# Substitutions in an antibody Fv designed against a bacterial purine nucleoside phosphorylase

Target sequence (possibly a single domain of the enzyme): MERILVSACLMGRKVRYDGGAKTSSDAWLAGWREEGRLVPFCPEVSGGLPVPRPAAEIEGGAGGAAVLAGAARVLATDGSDVTAEFLAGARGALAVARAHGIRMAVLKEGSPSCGALAVYDGTFQGRKLPGQGVTTALLEQHGIRVFSEEQVPEAAGYLRTLET

Starting Fv sequence: VH: QVQLQQSGPGLVKPSGTLSLTCAVSGASISSVALWSWVRQSPGRGLEWIGGIWHDGFAEYSPSLKSRVTMSVDQPKNQFSLHLTSVTAADTAVYYCARTDRGKTYWGQGTLVTVSS VL: DIQLTQSPSSLSVSVGDRVTITCRASQAIGNNLAWYQQKPGKAPKLLLYAANKLASGVPSRFSGSGSGTDFTLTISSLQPEDFATYYCQHYYYLQFFGGGTKVEIK

Modelled complex:
Amino acid sequence: MERILVSACLMGRKVRYDGGAKTSSDAWLAGWREEGRLVPFCPEVSGGLPVPRPAAEIEGGAGGAAVLAGAARVLATDGSDVTAEFLAGARGALAVARAHGIRMAVLKEGSPSCGALAVYDGTFQGRKLPGQGVTTALLEQHGIRVFSEEQVPEAAGYLRTLET
Amino acid sequence: QVQLQQSGPGLVKPSGTLSLTCAVSGASISSVALWSWVRQSPGRGLEWIGGIWHDGFAEYSPSLKSRVTMSVDQPKNQFSLHLTSVTAADTAVYYCARTDRGKTYWGQGTLVTVSS
Amino acid sequence: DIQLTQSPSSLSVSVGDRVTITCRASQAIGNNLAWYQQKPGKAPKLLLYAANKLASGVPSRFSGSGSGTDFTLTISSLQPEDFATYYCQHYYYLQFFGGGTKVEIK
């Protein structure tokens, strides 16, 4: 049975920067939860960030690959540099995925760690650019396909290819 | 200012191990930056070998990863490259580098020749 | 592996010319592309990153454009110190360099 790494906040855990959750009502996720295939993980908390915490964005909207290459930083609204924590969290997600033989993930869209399709532009003004979070970029670089909660049907299709 | 000083032998026998060290001054190796090795062989241009972070997490070029390791020595403020089972194809100028937010600092370069 | 193809492989140009160098990725890489300048016997120098952002201390006559698979480096008015070899490099998945473009005096 294939296991799926999932953002902890999508499962109802109160780990977001504001202390909340983004619990998903998606029918596929509910079914996968009942099958026992979901592995919840929060890269930011695992990387040592508190709850609550200042919001963070990738410098210049550069995307997670740029952070992994040393070309950009992750900065919080209070001006602190949280790059090391984001990198540690991404590596923690990869380690958990490897330990459970995970080949796919469903992560929270729009997150500087977990976004699959978009990240904020680094201005803290709610503007998004196409791009991936730090964790998403690292996982995909290591052959783990990442979907967001906006792509769950696509994730279900991919799961079928892995189990056939 | 950040400076990178390379050391290591310039001649290695075929089947041997290429070993280079990059000593860092003006910054801590523990700082959040990517510490990399790049080489340039005659006629082939630039080739990324790999990069290592302060905590020892490393990524290597797929063509080299079976033969390459990198390490960080925090007490000595340096990082190192080891490439095993070398052949004449590994003859190149080797550079260490540090990448941080649109700045890249380079070592002086070391010509390593693989020859019997 | 994501391959980068630079063109042309060399240019013969004069001071003051507008120079355009292209880099094509075999797969989409977003804006995860850098440009380097290298002179003989020296380490490469970072010119641009994130496709179009100037590195520290780089003159504004250098500019970059593109995203996805097709990228361009432009030198708006070539100066004598710009005769060099130029490399693109992606960092989307691992890192790979293009084959280089030698810019030389006509």

The site comprised target residues E59 to R73, helical residues from T83 to L94 and from A137 to H142, and A116, P130, G131 and Q132. Numbering is sequential along each chain, rather than by an antibody convention. All structures and outcomes were computed, not measured. The starting Fv, which could not be placed reliably on the target, was the first running best.

## Light-chain N32->Q

With N32->Q introduced in CDR-L1, predicted affinity fell. The amide side chain grew by one carbon, but neither design had a dependable pose to explain the loss.

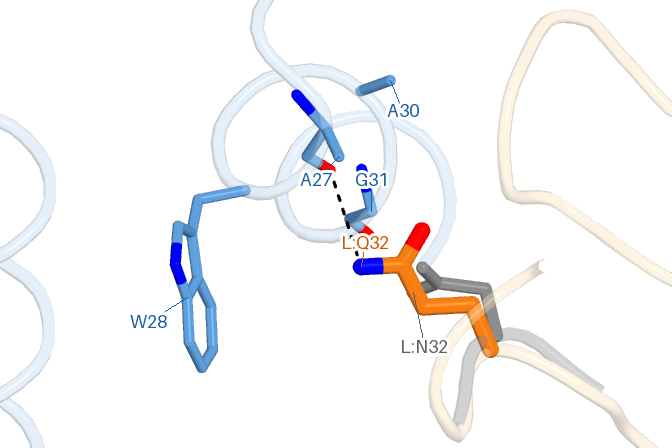
Light-chain N32->Q near target A27, W28, A30 and G31, with the old binder laid onto the new pose (old side chain gray, new orange, target blue). The close-ups each come from a single predicted structure, whose polar contacts are dashed; some don't hold up in repeat predictions, and the text doesn't count them.

## Heavy-chain L34->D and W53->Y

Introduced together, L34->D in CDR-H1 and W53->Y in CDR-H2 impaired predicted binding. One added charge and the other shrank an aromatic ring. The pose stayed uncertain, and their effects could not be separated.

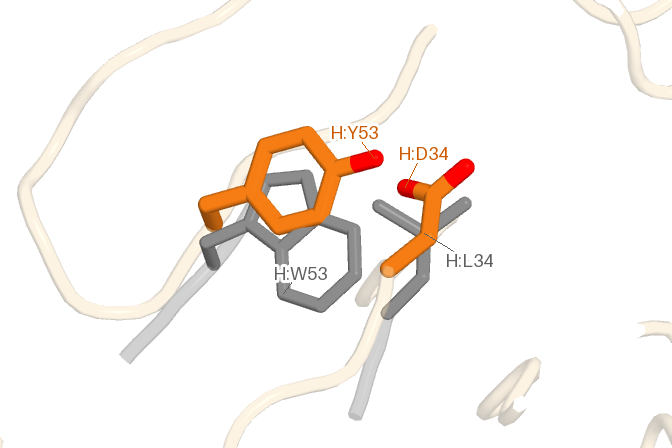
Heavy-chain L34->D and W53->Y, with the old binder laid onto the new pose and no target residue close enough to draw.

## Heavy-chain L34->V

The L34->V variant was predicted to bind less well. Valine kept this CDR-H1 position hydrophobic while shortening it, but again no reliable interface offered an explanation.

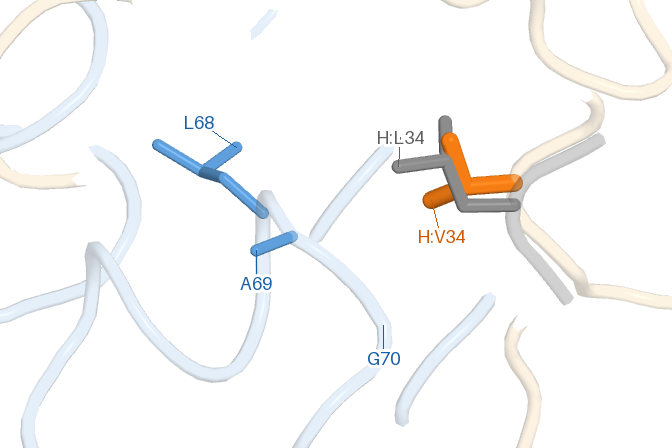
Heavy-chain L34->V beside target L68, A69 and G70.

## Heavy-chain F57->Y

Incorporating F57->Y in CDR-H2 greatly boosted predicted affinity. A credible pose emerged, with the tyrosine lying against target R91. Aromatic rings stack well on arginine, although phenylalanine had offered a ring too, so the added hydroxyl presumably mattered. This variant became the running best.

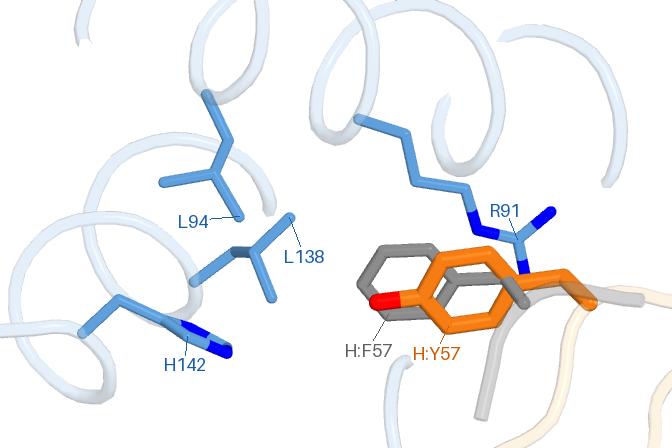
Heavy-chain F57->Y with target R91, L94, L138 and H142.

## Heavy-chain W53->F

With W53->F introduced, predicted affinity held roughly steady. The smaller CDR-H2 ring still touched target L68, L87 and R91, but no longer G70. Heavy-chain E59 gained a hydrogen bond to target H142 and heavy-chain R101 met target A71 and A72, while light-chain Y93 left H142. Either ring apparently covered this largely hydrophobic patch adequately, and tryptophan was retained.

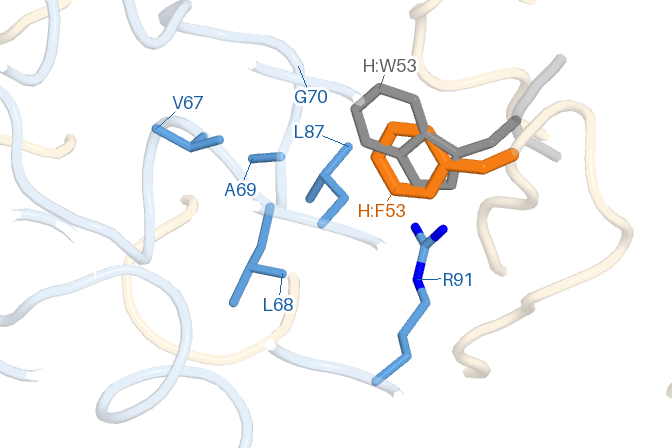
Heavy-chain W53->F among target V67 to G70, L87 and R91.

## Heavy-chain Y57->D

Y57->D severely impaired predicted binding, and the pose became uncertain. Aspartate complemented the charge of target R91, but probably could not replace the broad face of a ring. Tyrosine stayed.

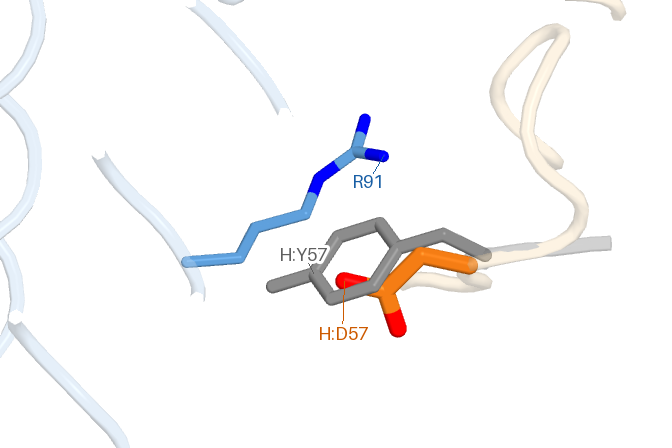
Heavy-chain Y57->D near target R91, with the variant laid onto the earlier pose.

## Heavy-chain Y57->R

The Y57->R variant was predicted to bind far less well and also lacked a reliable pose. Repulsion from target R91 may have contributed, but with both charges faring poorly, loss of the tyrosine was the simpler explanation. The running best was unchanged.

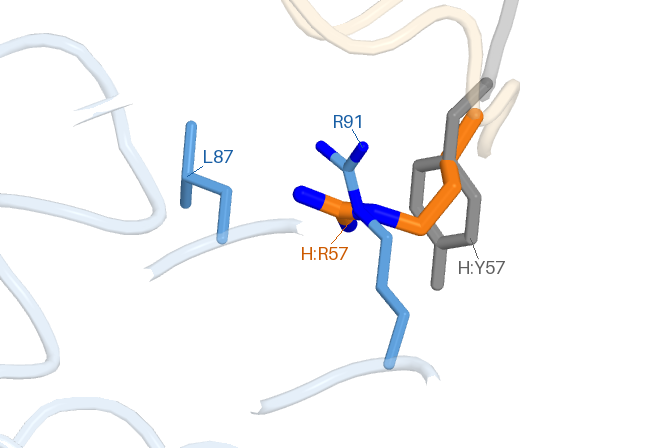
Heavy-chain Y57->R near target L87 and R91, with the variant laid onto the earlier pose.

## Light-chain A50->H

Incorporating A50->H in CDR-L2 raised predicted affinity sharply. Alanine had made no lasting contact, whereas histidine rested on target A62 and A71 and hydrogen-bonded to the A71 backbone. Small target side chains leave backbone accessible, which plausibly suited a polar ring.

Elsewhere, heavy-chain R98 no longer sat near the like charge of target R73. Heavy-chain R101 exchanged target E59 for A71 and A72, heavy-chain E59 bonded to target H142, and light-chain Y92 lost its packing on target A65. This variant became the running best.

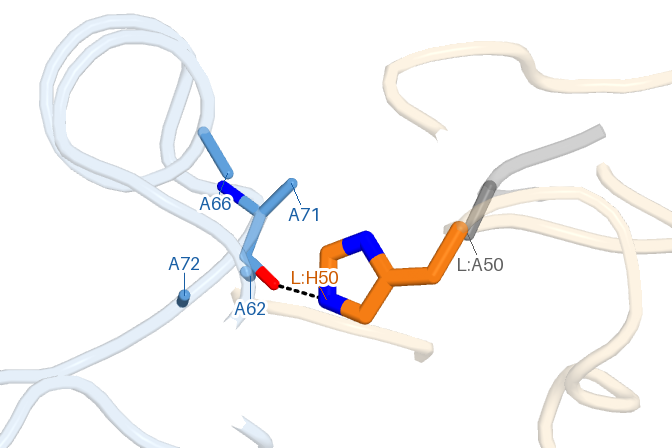
Light-chain A50->H with target A62, A66, A71 and A72.

## Heavy-chain Y57->F

With Y57->F restoring the original residue, predicted affinity fell, so tyrosine was kept. Phenylalanine still lay against target R91. The comparison again pointed to the hydroxyl, although the contacts did not reveal its role.

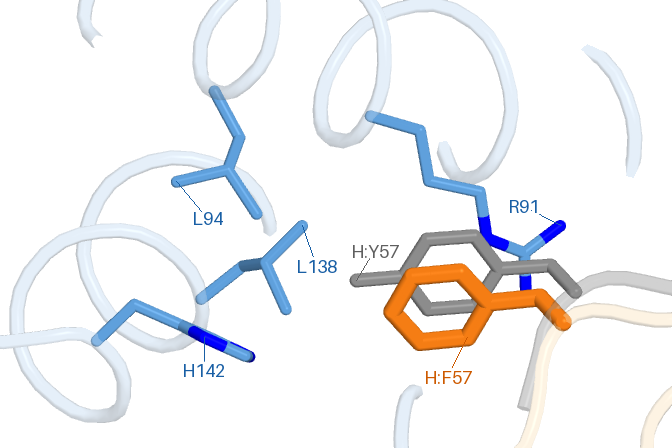
Heavy-chain Y57->F with target R91, L94, L138 and H142.

## Light-chain G30->Y and Y92->L

Together, G30->Y in CDR-L1 and Y92->L in CDR-L3 improved predicted binding. Glycine had made no persistent contact, but tyrosine spread across target P130, G131 and Q132, where proline and glycine offer a ring a flat surface. Position 92 went on grazing target A65 and Q132, though no longer Q141.

New hydrogen bonds joined heavy-chain E59 to target Q141 and light-chain N31 to the backbone of target G61, and heavy-chain R101 regained target E59. Neither substitution could be credited alone, and both entered the running best.

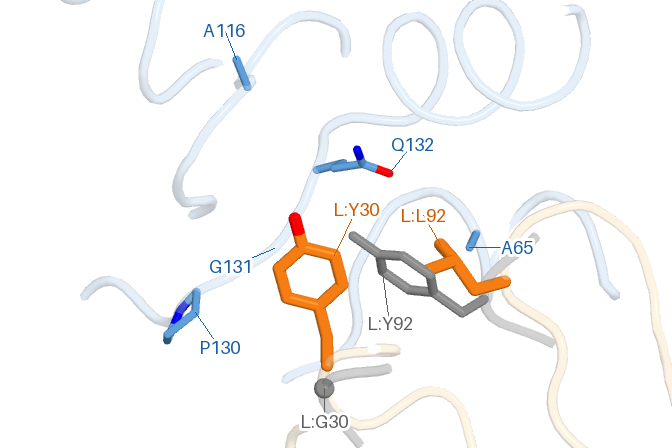
Light-chain G30->Y and Y92->L with target A65, A116 and P130 to Q132.

## Light-chain Y49->L

The Y49->L variant was essentially unchanged in predicted binding. This framework leucine sat more firmly on target A71 than tyrosine had, but light-chain Y91 lost A71 and light-chain K53 lost target G60. The changes may have cancelled, and Y49 remained.

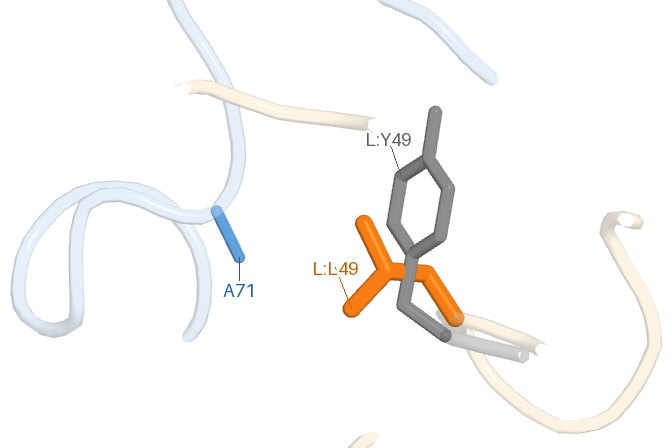
Light-chain Y49->L beside target A71.

## Heavy-chain D55->G

Incorporating D55->G in CDR-H2 greatly reduced predicted affinity. Aspartate had formed a salt bridge with target R91, whereas glycine made no stable contact. The missing charge pair was the likely cause, perhaps compounded by a looser loop. Aspartate was retained.

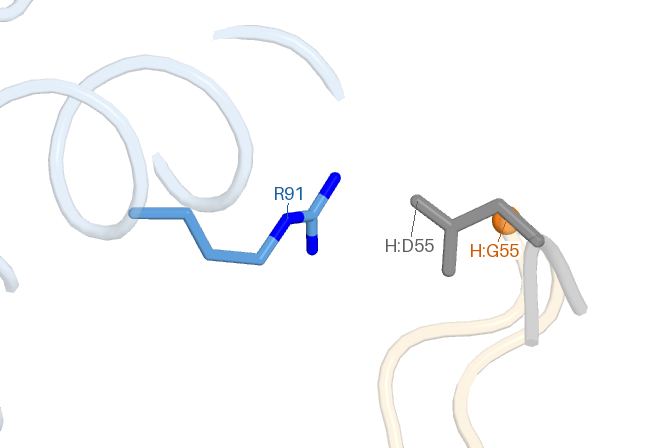
Heavy-chain D55->G near target R91.

## Light-chain L92->V

With L92->V introduced, predicted affinity fell. Valine brushed target A65 and Q141 instead of A65 and Q132, and neighbouring light-chain Y93 lost both its hydrogen bond and its packing with Q132. The shorter, beta-branched side chain may have shifted CDR-L3. Leucine stayed.

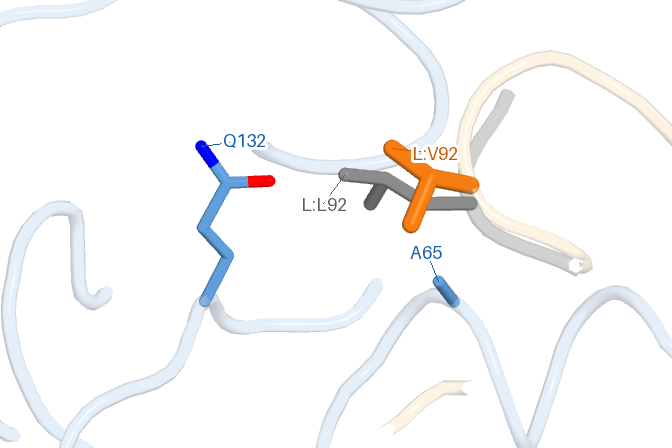
Light-chain L92->V with target A65 and Q132.

## Light-chain Y30->R and Q95->S

Y30->R and Q95->S together severely impaired predicted binding and left no trustworthy pose. Tyrosine had covered target P130 to Q132, while the CDR-L3 glutamine had only skimmed target A69. Losing the ring was therefore the likelier cause, although the pairing left this unproven. Neither substitution was kept.

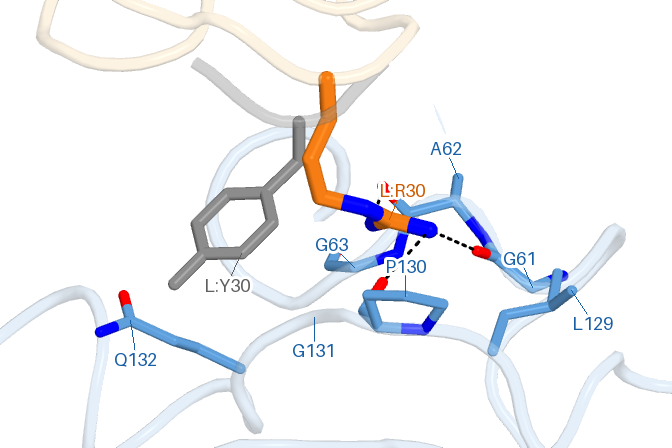
Light-chain Y30->R near target G61 to G63 and L129 to Q132.

## Light-chain Q95->L

The Q95->L variant was predicted to bind about as well as the running best. Leucine turned a glancing contact with target A69 into closer hydrophobic packing, but this small patch apparently offered little gain. Glutamine remained.

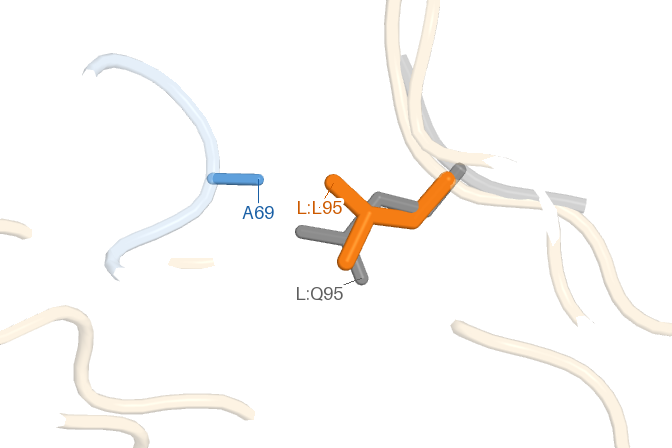
Light-chain Q95->L beside target A69.

## Light-chain Y30->I

Incorporating Y30->I greatly reduced predicted affinity. Isoleucine held no steady contact where tyrosine had covered target P130 to Q132. Heavy-chain E59 lost its bond to target Q141 and heavy-chain R101 left target A71 and A72, although heavy-chain V32 gained target A84. Hydrophobicity alone seemed insufficient without the ring's reach and flat face, and tyrosine was retained.

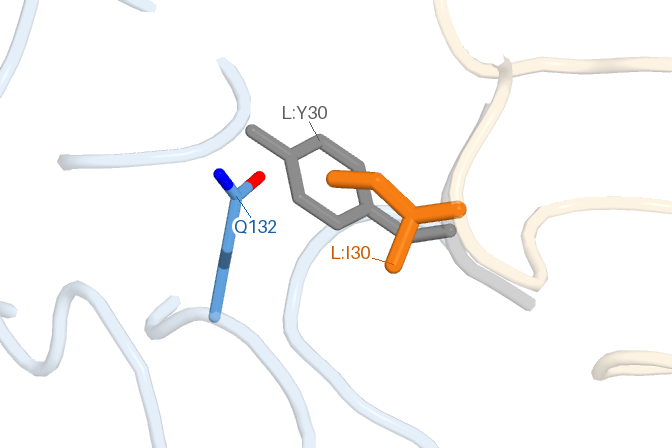
Light-chain Y30->I near target Q132, with the old binder laid onto the new pose.

## Heavy-chain V32->I

With V32->I introduced in CDR-H1, predicted affinity barely moved. Isoleucine preserved the backbone hydrogen bond to target R73 and the contact with T83. It added packing on R73, while heavy-chain R101 lost target E59. A backbone bond can tolerate similar side chains, which may explain the result. Valine stayed.

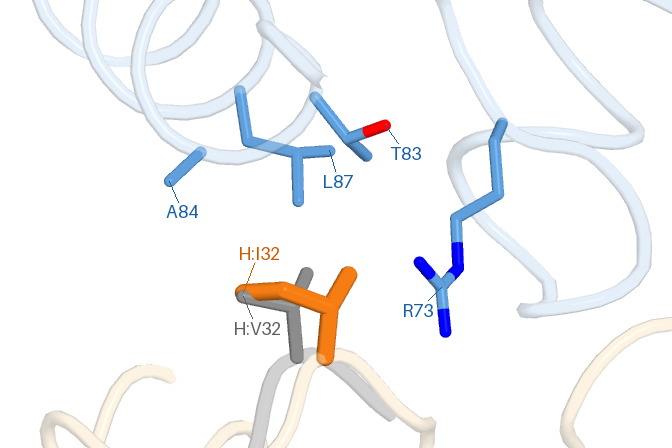
Heavy-chain V32->I with target R73, T83, A84 and L87.

## The resulting design

The best design overall carried heavy-chain F57->Y and light-chain A50->H, G30->Y and Y92->L. It had a confidently modelled interface and was predicted to bind far better than the start.

Final Fv sequence: VH: QVQLQQSGPGLVKPSGTLSLTCAVSGASISSVALWSWVRQSPGRGLEWIGGIWHDGYAEYSPSLKSRVTMSVDQPKNQFSLHLTSVTAADTAVYYCARTDRGKTYWGQGTLVTVSS VL: DIQLTQSPSSLSVSVGDRVTITCRASQAIYNNLAWYQQKPGKAPKLLLYHANKLASGVPSRFSGSGSGTDFTLTISSLQPEDFATYYCQHYLYLQFFGGGTKVEIK

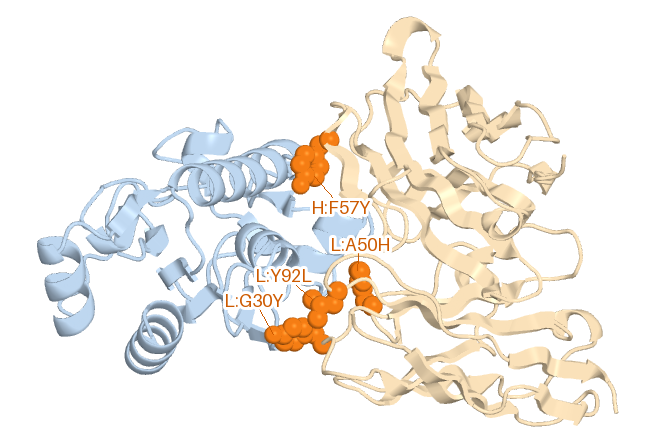
The final complex, with the target pale blue, the binder pale orange and side chains differing from the start as orange spheres.

## What the predictions favored

Around target R91, the predictions favored an acidic residue at heavy-chain 55, tyrosine at heavy-chain 57 and an aromatic ring at heavy-chain 53, which also covered target L68 and L87. On the light chain, they favored histidine at 50 against target A62 and A71, tyrosine at 30 across target P130 to Q132, and leucine over valine at 92.

The modelled interface also included a salt bridge from heavy-chain D100 to target R73, hydrogen bonds from heavy-chain E59 to target Q141 and H142, and light-chain Y93 against target Q132 and the A137 to Q141 helix. These binder positions were never varied.

The predictions argued against charge or loss of the hydroxyl at heavy-chain 57, glycine at heavy-chain 55, and giving up the ring at light-chain 30. Closer aliphatic packing at heavy-chain 32 or light-chain 49 and 95 brought no clear predicted benefit.